The target is a bacterial DUF1643 domain-containing protein.

Target sequence: MQSDPEECRSGNGAIFDSSGSYRYALWRSWNDLPRVGFVMLNPNQADAELNDPTIRRCIGFAKAWGFGGLEVVNLFAYRAKTPQLLKQAAEPIGKDNDRYLFTLSGRVDLIILAWGNWGGFGGRHREVLPFFQTENIYTLGMTKLGHPKHPLYLRQDSDRIRWVE

Starting sequence of the 77-residue minibinder: GFKMSDEKYKIVRKMFVDFLEENPEKKDEIFNYLDEGNEEGAFFIASKKVFDSPLVEDEDLDDVKDIKDEVLEEFRQ

In silico complex, binder last:
Amino acid sequence: MQSDPEECRSGNGAIFDSSGSYRYALWRSWNDLPRVGFVMLNPNQADAELNDPTIRRCIGFAKAWGFGGLEVVNLFAYRAKTPQLLKQAAEPIGKDNDRYLFTLSGRVDLIILAWGNWGGFGGRHREVLPFFQTENIYTLGMTKLGHPKHPLYLRQDSDRIRWVE
Amino acid sequence: GFKMSDEKYKIVRKMFVDFLEENPEKKDEIFNYLDEGNEEGAFFIASKKVFDSPLVEDEDLDDVKDIKDEVLEEFRQ
């Protein structure tokens, strides 16, 4: 039985579907201070124990801002290596993904939107925005095309900016 | 100035140059993204293999972005 998505989690971990093709959540915790949530495009190589460069950059931001952990969820749960492959997937969202997005605000103290320009695929970003049940929503700035910037694009000393619709 | 060593700088720079020279279709795609104002698209095509390299440490990531910009500017001229 999969863990309850509403539970706070300690340590390092990730939740995948049974096939391993979908990652619904990933978390890292290094102390008992509050956690930050990142909502990105889709998962890449990181898993319960392995960080990729994006996760390492997010950890750096969370530590610099004084948080004790982070959780990553995605607009699409399908593990595609490129946005082009994501667009070709038959079911890019994943059957359980909306539940992890919808409950995120109960697991973190603030949410960073960070899905980049491809977050507009299928209008998905507009579907997901109403899921968050908090006013503590931020970005790392906006792209020229009007989407929240992806963390890997940004310098280590970047700060968060309050989200205004 | 870069924070990374001169040795690491040369290797990273060569990775970007080799990528662009060996992949003319990707090079065209990168510059098309830049012309559209899609800096993120250009960045991820140009940089992903370099960022995944075990040579690149977290402290290097800002330098790697700067090296990428340097190389792209040279190829556009």
């Amino acid at each position: 039985m999969q863990s309850d998505p509403e539970e706070c989690r300690s340590g390092n971990g990730a939740i995948f579907d049974s096939s391993g093709s979908y990652r619904y959540a990933l978390w890292r915790s290094w102390n008992d201070l509050p956690r930050v949530g990142f909502v990105m495009l889709n998962p890449n190589q990181a898993d319960a124990e392995l960080n990729d460069p994006t996760i390492r950059r997010c950890i750096g931001f969370a530590k610099a801002w004084g948080f004790g952990g982070l959780e990553v969820v995605n607009l699409f749960a399908y593990r595609a290596k490129t946005p082009q492959l994501l667009k070709q997937a038959a079911e890019p969202i994943g059957k359980d993904n909306d539940r992890y997005l919808f409950t995120l605000s109960g697991r973190v103290d603030l949410i960073i939107l960070a899905w980049g320009n491809w977050g507009g695929f299928g209008g998905r970003h507009r579907e997901v925005l109403p899921f968050f049940q908090t006013e503590n929503i931020y970005t790392l700035g906006m792209t020229k095309l009007g989407h929240p910037k992806h963390p890997l694009y940004l310098r280590q000393d970047s700060d968060r900016i309050r989200w205004v619709e | 100035g870069f924070k990374m060593s001169d040795e690491k700088y040369k290797i990273v720079r060569k990775m970007f140059v080799d990528f662009l020279e060996e992949n003319p279709e990707k090079k065209d795609e990168i510059f098309n993204y830049l012309d559209e104002g899609n800096e993120e698209g250009a960045f991820f095509i140009a940089s992903k293999k370099v960022f995944d390299s075990p040579l690149v440490e977290d402290e290097d990531l800002d330098d790697v972005k700067d090296i990428k910009d340097e190389v792209l500017e040279e190829f556009r001229q």

The target's site spans helices and loops. It combines nonpolar surface (P53, L152, Y153, L154), positive charges (R56, R57, K144, R155) and polar groups around N117 and H150. The structures here are computed rather than measured, so every effect on binding is a prediction.

Each design edits the parent, meaning the best design so far. Edits always name binder residues.

## Design 1: L61F

What happens when L61 in helix 4, which rests against target R57, becomes phenylalanine? The edit is predicted to boost binding greatly. F61 keeps that contact and also reaches target P53 and L152, so the larger ring probably covers nonpolar surface that leucine misses. This design becomes the parent.

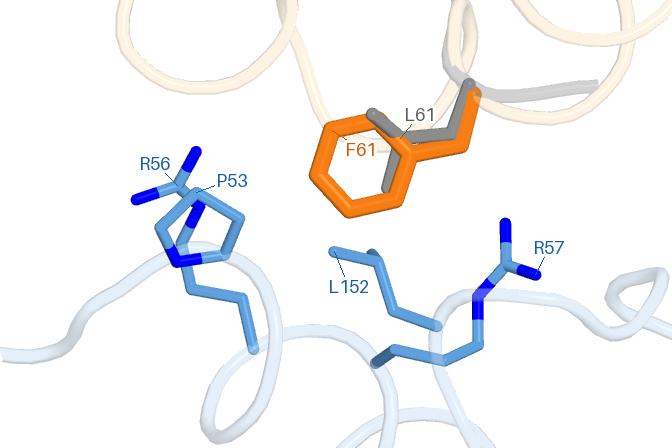
L61F, with the old side chain gray, the new one orange, and target P53, R56, R57 and L152 blue. Here and below, any dashes link polar atoms that lie close in one sampled model; the description keeps to bonds found in a majority of the models.

## Design 2: D52S

D52 in helix 3 only grazes target Q45 and P53; does serine make a difference? Predicted binding is essentially unchanged, and the parent stays. S52 remains just as peripheral, suggesting that the charge here contributes little.

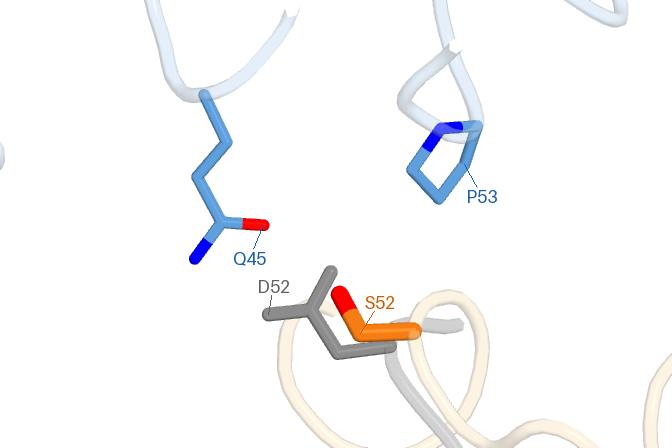
D52S beside target Q45 and P53.

## Design 3: K65L

How does leucine fare in place of K65, a helix 4 residue lying against target Y153? It is predicted to be advantageous and is carried forward. L65 meets the same ring, which may prefer an uncharged, nonpolar neighbor. Contacts also shift elsewhere: the binder's V56 backbone gains a hydrogen bond to target R56, while binder E39 lets go of Y153.

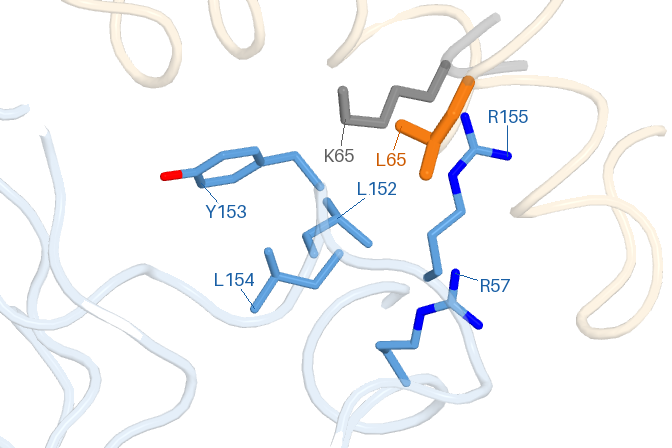
K65L among target R57, L152, Y153, L154 and R155.

## Design 4: F43A/F61M

F43 in helix 3 touches target L152 and Y153, while F61 touches target P53, R56, R57 and L152. What if they become alanine and methionine? Together the edits are predicted to boost binding, and both join the parent.

Each position loses only L152. Binder E39 gains a salt bridge to target K144, and binder E40 a hydrogen bond to the target's H150 backbone. Less bulk may let helix 3 settle better, though neither edit can be credited alone.

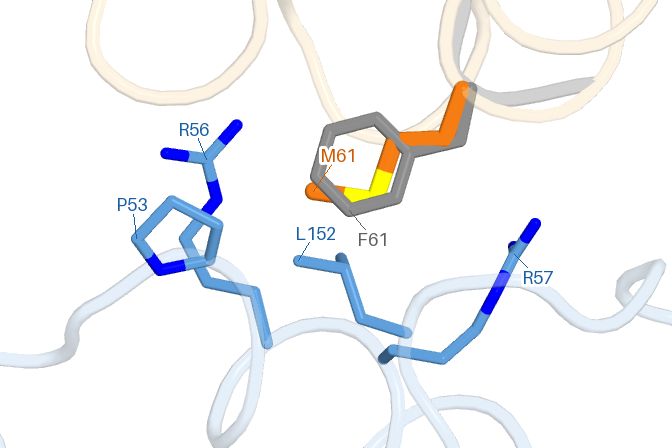
F61M with target P53, R56, R57 and L152.

## Design 5: D58P

D58 in helix 4 forms a salt bridge with target R56; what does proline do here? It is predicted to diminish binding and is dropped. P58 still touches R56 but cannot pair with its charge, and binder V56 and M61 lose their contacts with that arginine. These losses probably account for the cost.

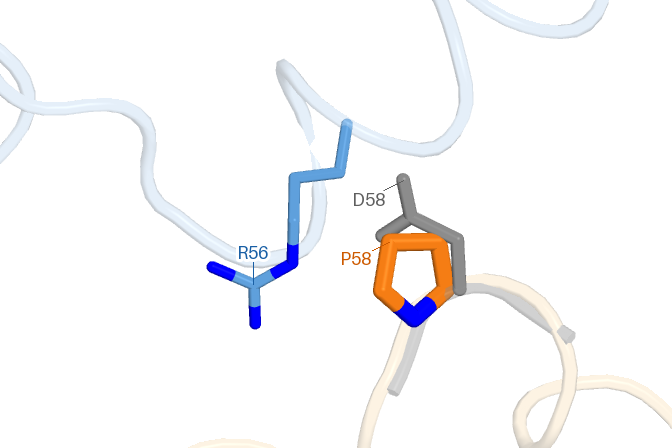
D58P next to target R56.

## Design 6: K49P/E57G

K49 in helix 3 has no lasting target contact, and loop residue E57 only brushes target R56. What follows from proline and glycine? The pair is predicted to be very damaging and is discarded. Neither new residue engages the target, and binder V56 and M61 release R56. Proline may disrupt the helix and glycine loosen the loop, but their effects cannot be separated.

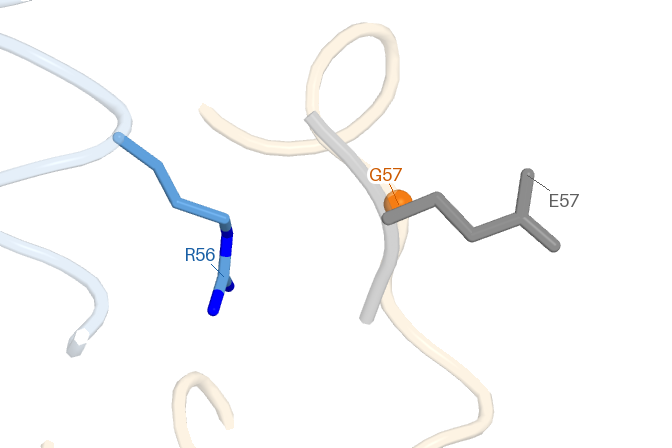
E57G near target R56.

## Design 7: D62E

D62 in helix 4 has three target partners: it pairs with R57, leans on R155 and hydrogen-bonds to the Q156 backbone. Does a longer acid change things? Glutamate is predicted to diminish binding sharply, so aspartate stays. E62 keeps all three partners, which leaves the drop poorly explained. Its extra length may displace the binder, since binder V56 loses target R56 and binder L65 loses target L154.

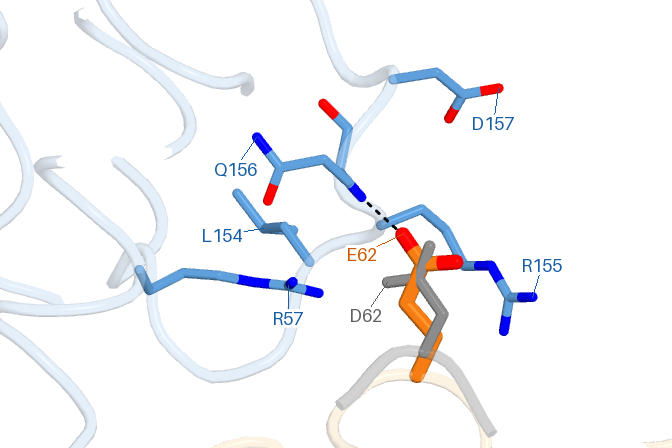
D62E among target R57, L154, R155, Q156 and D157.

## Design 8: D62F

What if the same aspartate, set among target R57, R155 and Q156, becomes phenylalanine? This is predicted to be severely damaging and is not kept. No reliable bound arrangement emerges. Taken with glutamate, the result suggests that this position needs both negative charge and a short side chain.

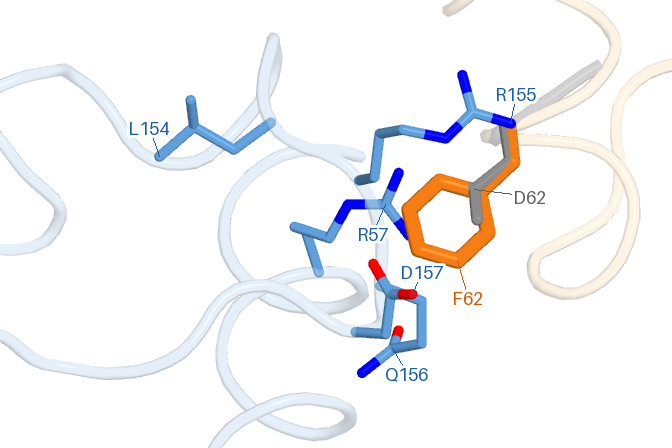
D62F laid onto the parent's pose, with target R57, R155 and Q156.

## Design 9: F44I/E57D

F44 in helix 3 sits against target P83, and E57 skims target R56. How do isoleucine and aspartate compare? They are predicted to diminish binding greatly, and the parent stands. I44 touches target Y153 instead, D57 has no stable partner, and binder E40 loses target T143 and H150. Removing the ring may shift helix 3, although the loop edit could contribute.

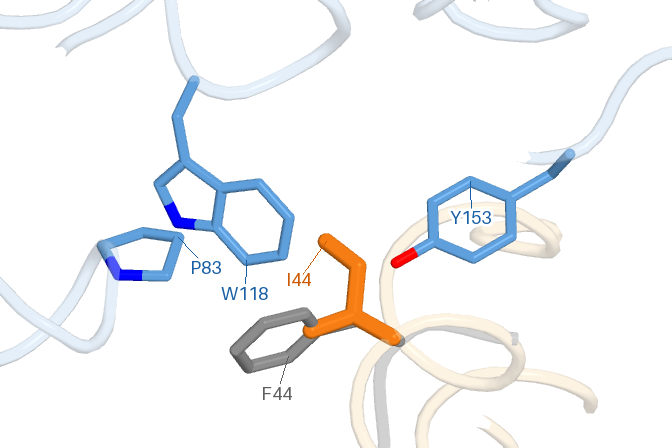
F44I with target P83, W118 and Y153.

## Design 10: M61L

M61 spans target P53, R56 and R57; what does a return to leucine bring? The reversal is predicted to be highly damaging, so methionine remains. L61 reaches only R57. Phenylalanine and methionine both extend to P53, suggesting that reach matters more than aromaticity.

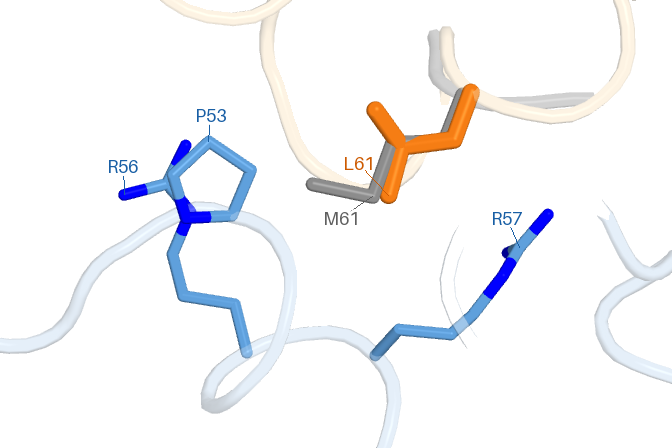
M61L beside target P53, R56 and R57.

## Design 11: D66T

Does it matter if D66 in helix 4, salt-bridged to target R155, becomes threonine? The edit is predicted to be tolerated, with no clear gain, and is not adopted. T66 hydrogen-bonds to the same arginine, apparently an adequate substitute.

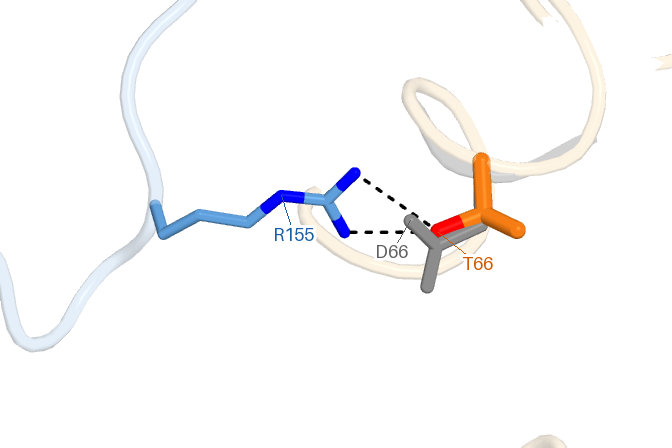
D66T next to target R155.

## Design 12: D52W/V56D

D52 lightly touches target P53, and loop residue V56 bonds to target R56 through its backbone. What comes of tryptophan and aspartate? The combination is predicted to diminish binding steeply and is set aside.

W52 engages target Q45, P53 and L152, and D56 forms a salt bridge with R56, so the local contacts do not explain the result. Binder E39 does lose target K144, perhaps reflecting a poorer overall fit.

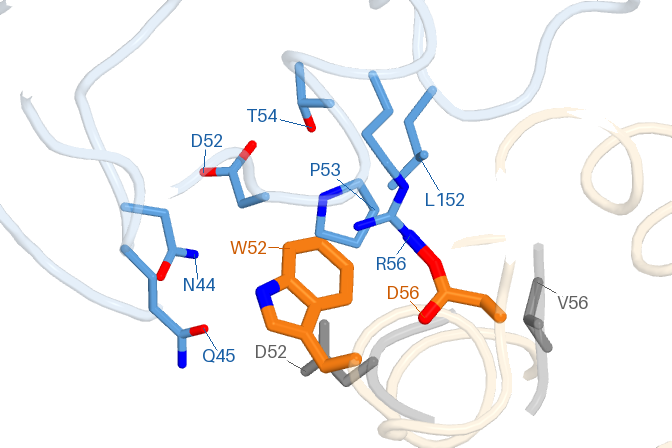
D52W/V56D with target residues including Q45, P53, R56 and L152.

## Design 13: Y33F

Y33 in helix 2 scarcely meets target W118; what does removing its hydroxyl do? Predicted binding stays level, and the parent is retained. F33 makes no persistent contact, consistent with a position at the fringe of the interface.

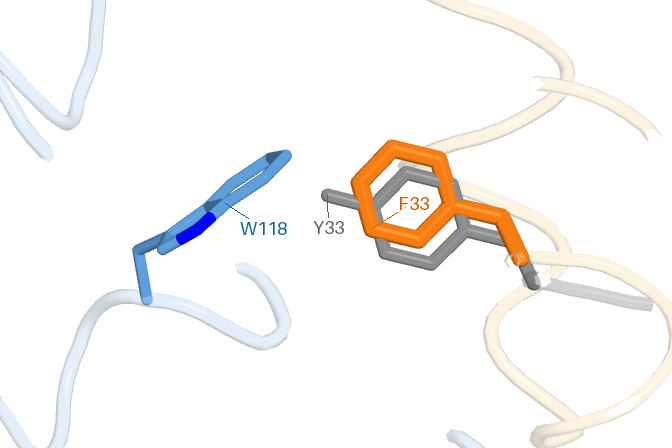
Y33F near target W118.

## Design 14: A43V

A43 lies against target Y153; how does valine fit there? It is predicted to be strongly damaging, and alanine stays. V43 still touches Y153, while binder F44 gains that contact and binder F51 loses it. Size alone is an unlikely cause, since earlier parents carry phenylalanine here. Valine's branching next to the backbone may suit this helix poorly.

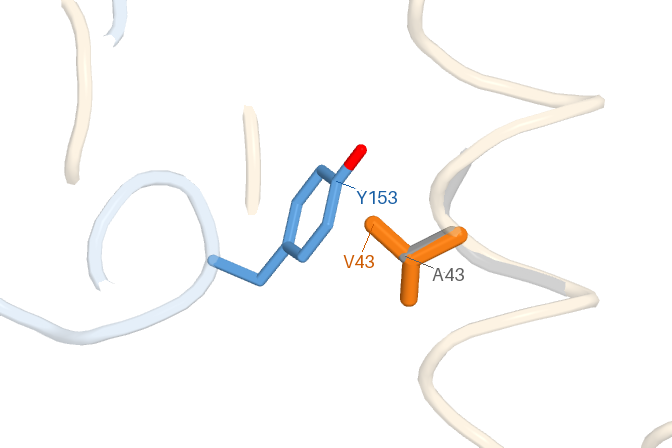
A43V beside target Y153.

## Design 15: F51W

F51 in helix 3 covers target P53, L152 and Y153. What about a larger ring? Tryptophan is predicted to be tolerated without clear benefit, so the parent is unchanged. W51 loses Y153 but keeps P53 and L152, which seems sufficient.

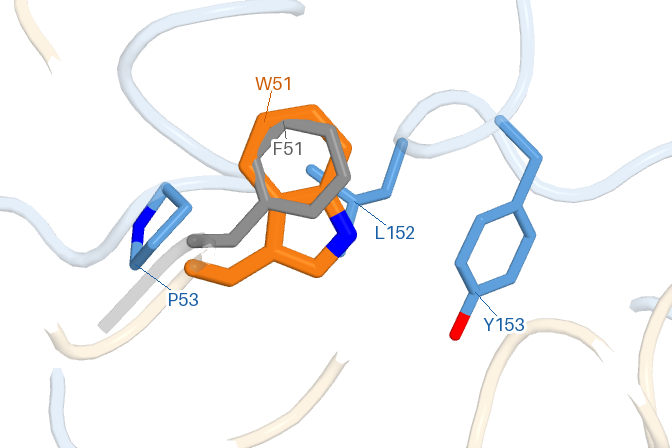
F51W with target P53, L152 and Y153.

## Design 16: N38S/E40L

Loop residue N38 hydrogen-bonds to target N117 and touches target L145. E40 in helix 3 bonds to the target backbone at N117 and H150 and touches target T143. What happens with serine and leucine? These edits are predicted to diminish binding heavily and are left behind.

S38 disengages, L40 meets only target Y153, and binder E39 loses its salt bridge. The lost polar network is the likely cause, with each edit's share unknown.

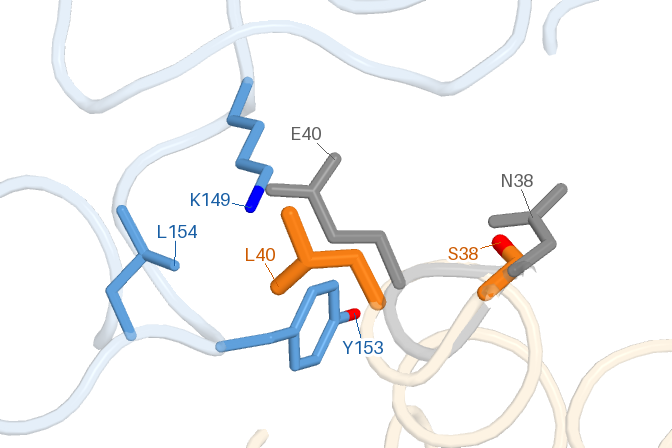
N38S/E40L, with the parent laid onto the new pose, near target K149, Y153 and L154.

## Design 17: F51M

Can methionine stand in for F51 against target P53, L152 and Y153? The swap is predicted to be very damaging, so phenylalanine is kept. M51 makes only glancing contact with P53 and L152. Since tryptophan is tolerated, a broad aromatic face probably matters here.

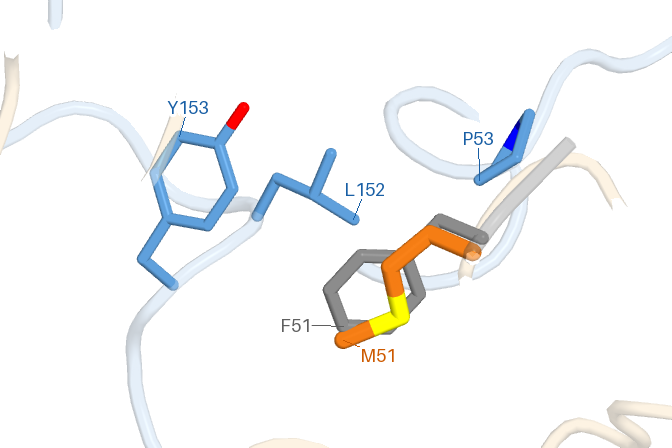
F51M with target P53, L152 and Y153.

## Design 18: E40K

What does reversing the charge do at E40, the partner of the target's N117 and H150 backbone? Lysine is predicted to diminish binding drastically and is not carried forward. The binder cannot be placed with confidence. Glutamate probably accepts hydrogen bonds from backbone NH groups, which a charged lysine side chain cannot do.

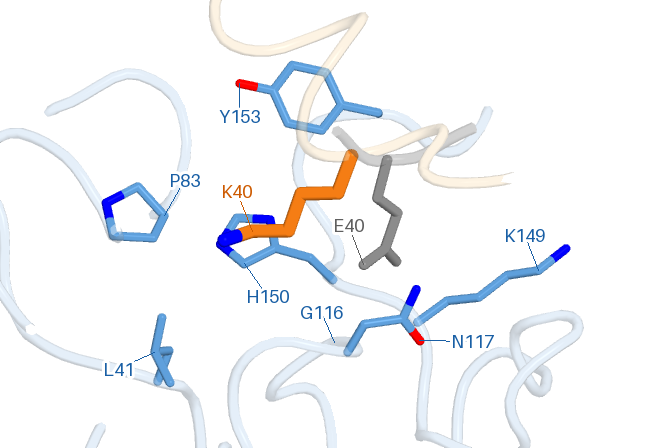
E40K with target residues including G116, N117, K149 and H150.

## What the predictions favor

Design 4 is the best overall and is predicted to bind far better than the start, from which it differs by F43A/L61M/K65L.

Final sequence: GFKMSDEKYKIVRKMFVDFLEENPEKKDEIFNYLDEGNEEGAAFIASKKVFDSPLVEDEDMDDVLDIKDEVLEEFRQ

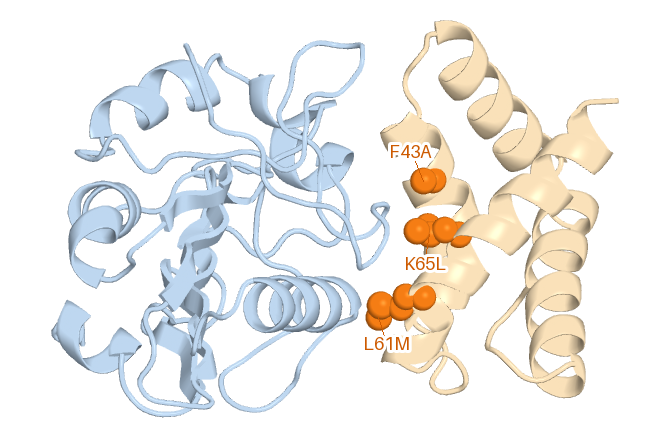
The final complex, with the target pale blue, the binder pale orange and side chains that differ from the start as orange spheres.

Across the target's nonpolar surface of P53 and L152 to L154, the predictions favor a binder with an aromatic ring at 51, a long nonpolar side chain at 61 and leucine at 65. Alanine at 43 is favored together with methionine at 61. F44 and N38 appear worth keeping, though each is changed only in a paired edit.

Around this core they favor acids: binder E40 against the target backbone, E39 by target K144, D58 by target R56 and specifically aspartate at 62 by target R57. Binder positions 33, 52 and 66 accept modest changes.

They disfavor valine at 43, methionine at 51, leucine at 61, a larger residue at 62, loss of the acid at 40 and proline in the interface helices. Extra contacts alone, as with D52W/V56D, do not ensure stronger predicted binding.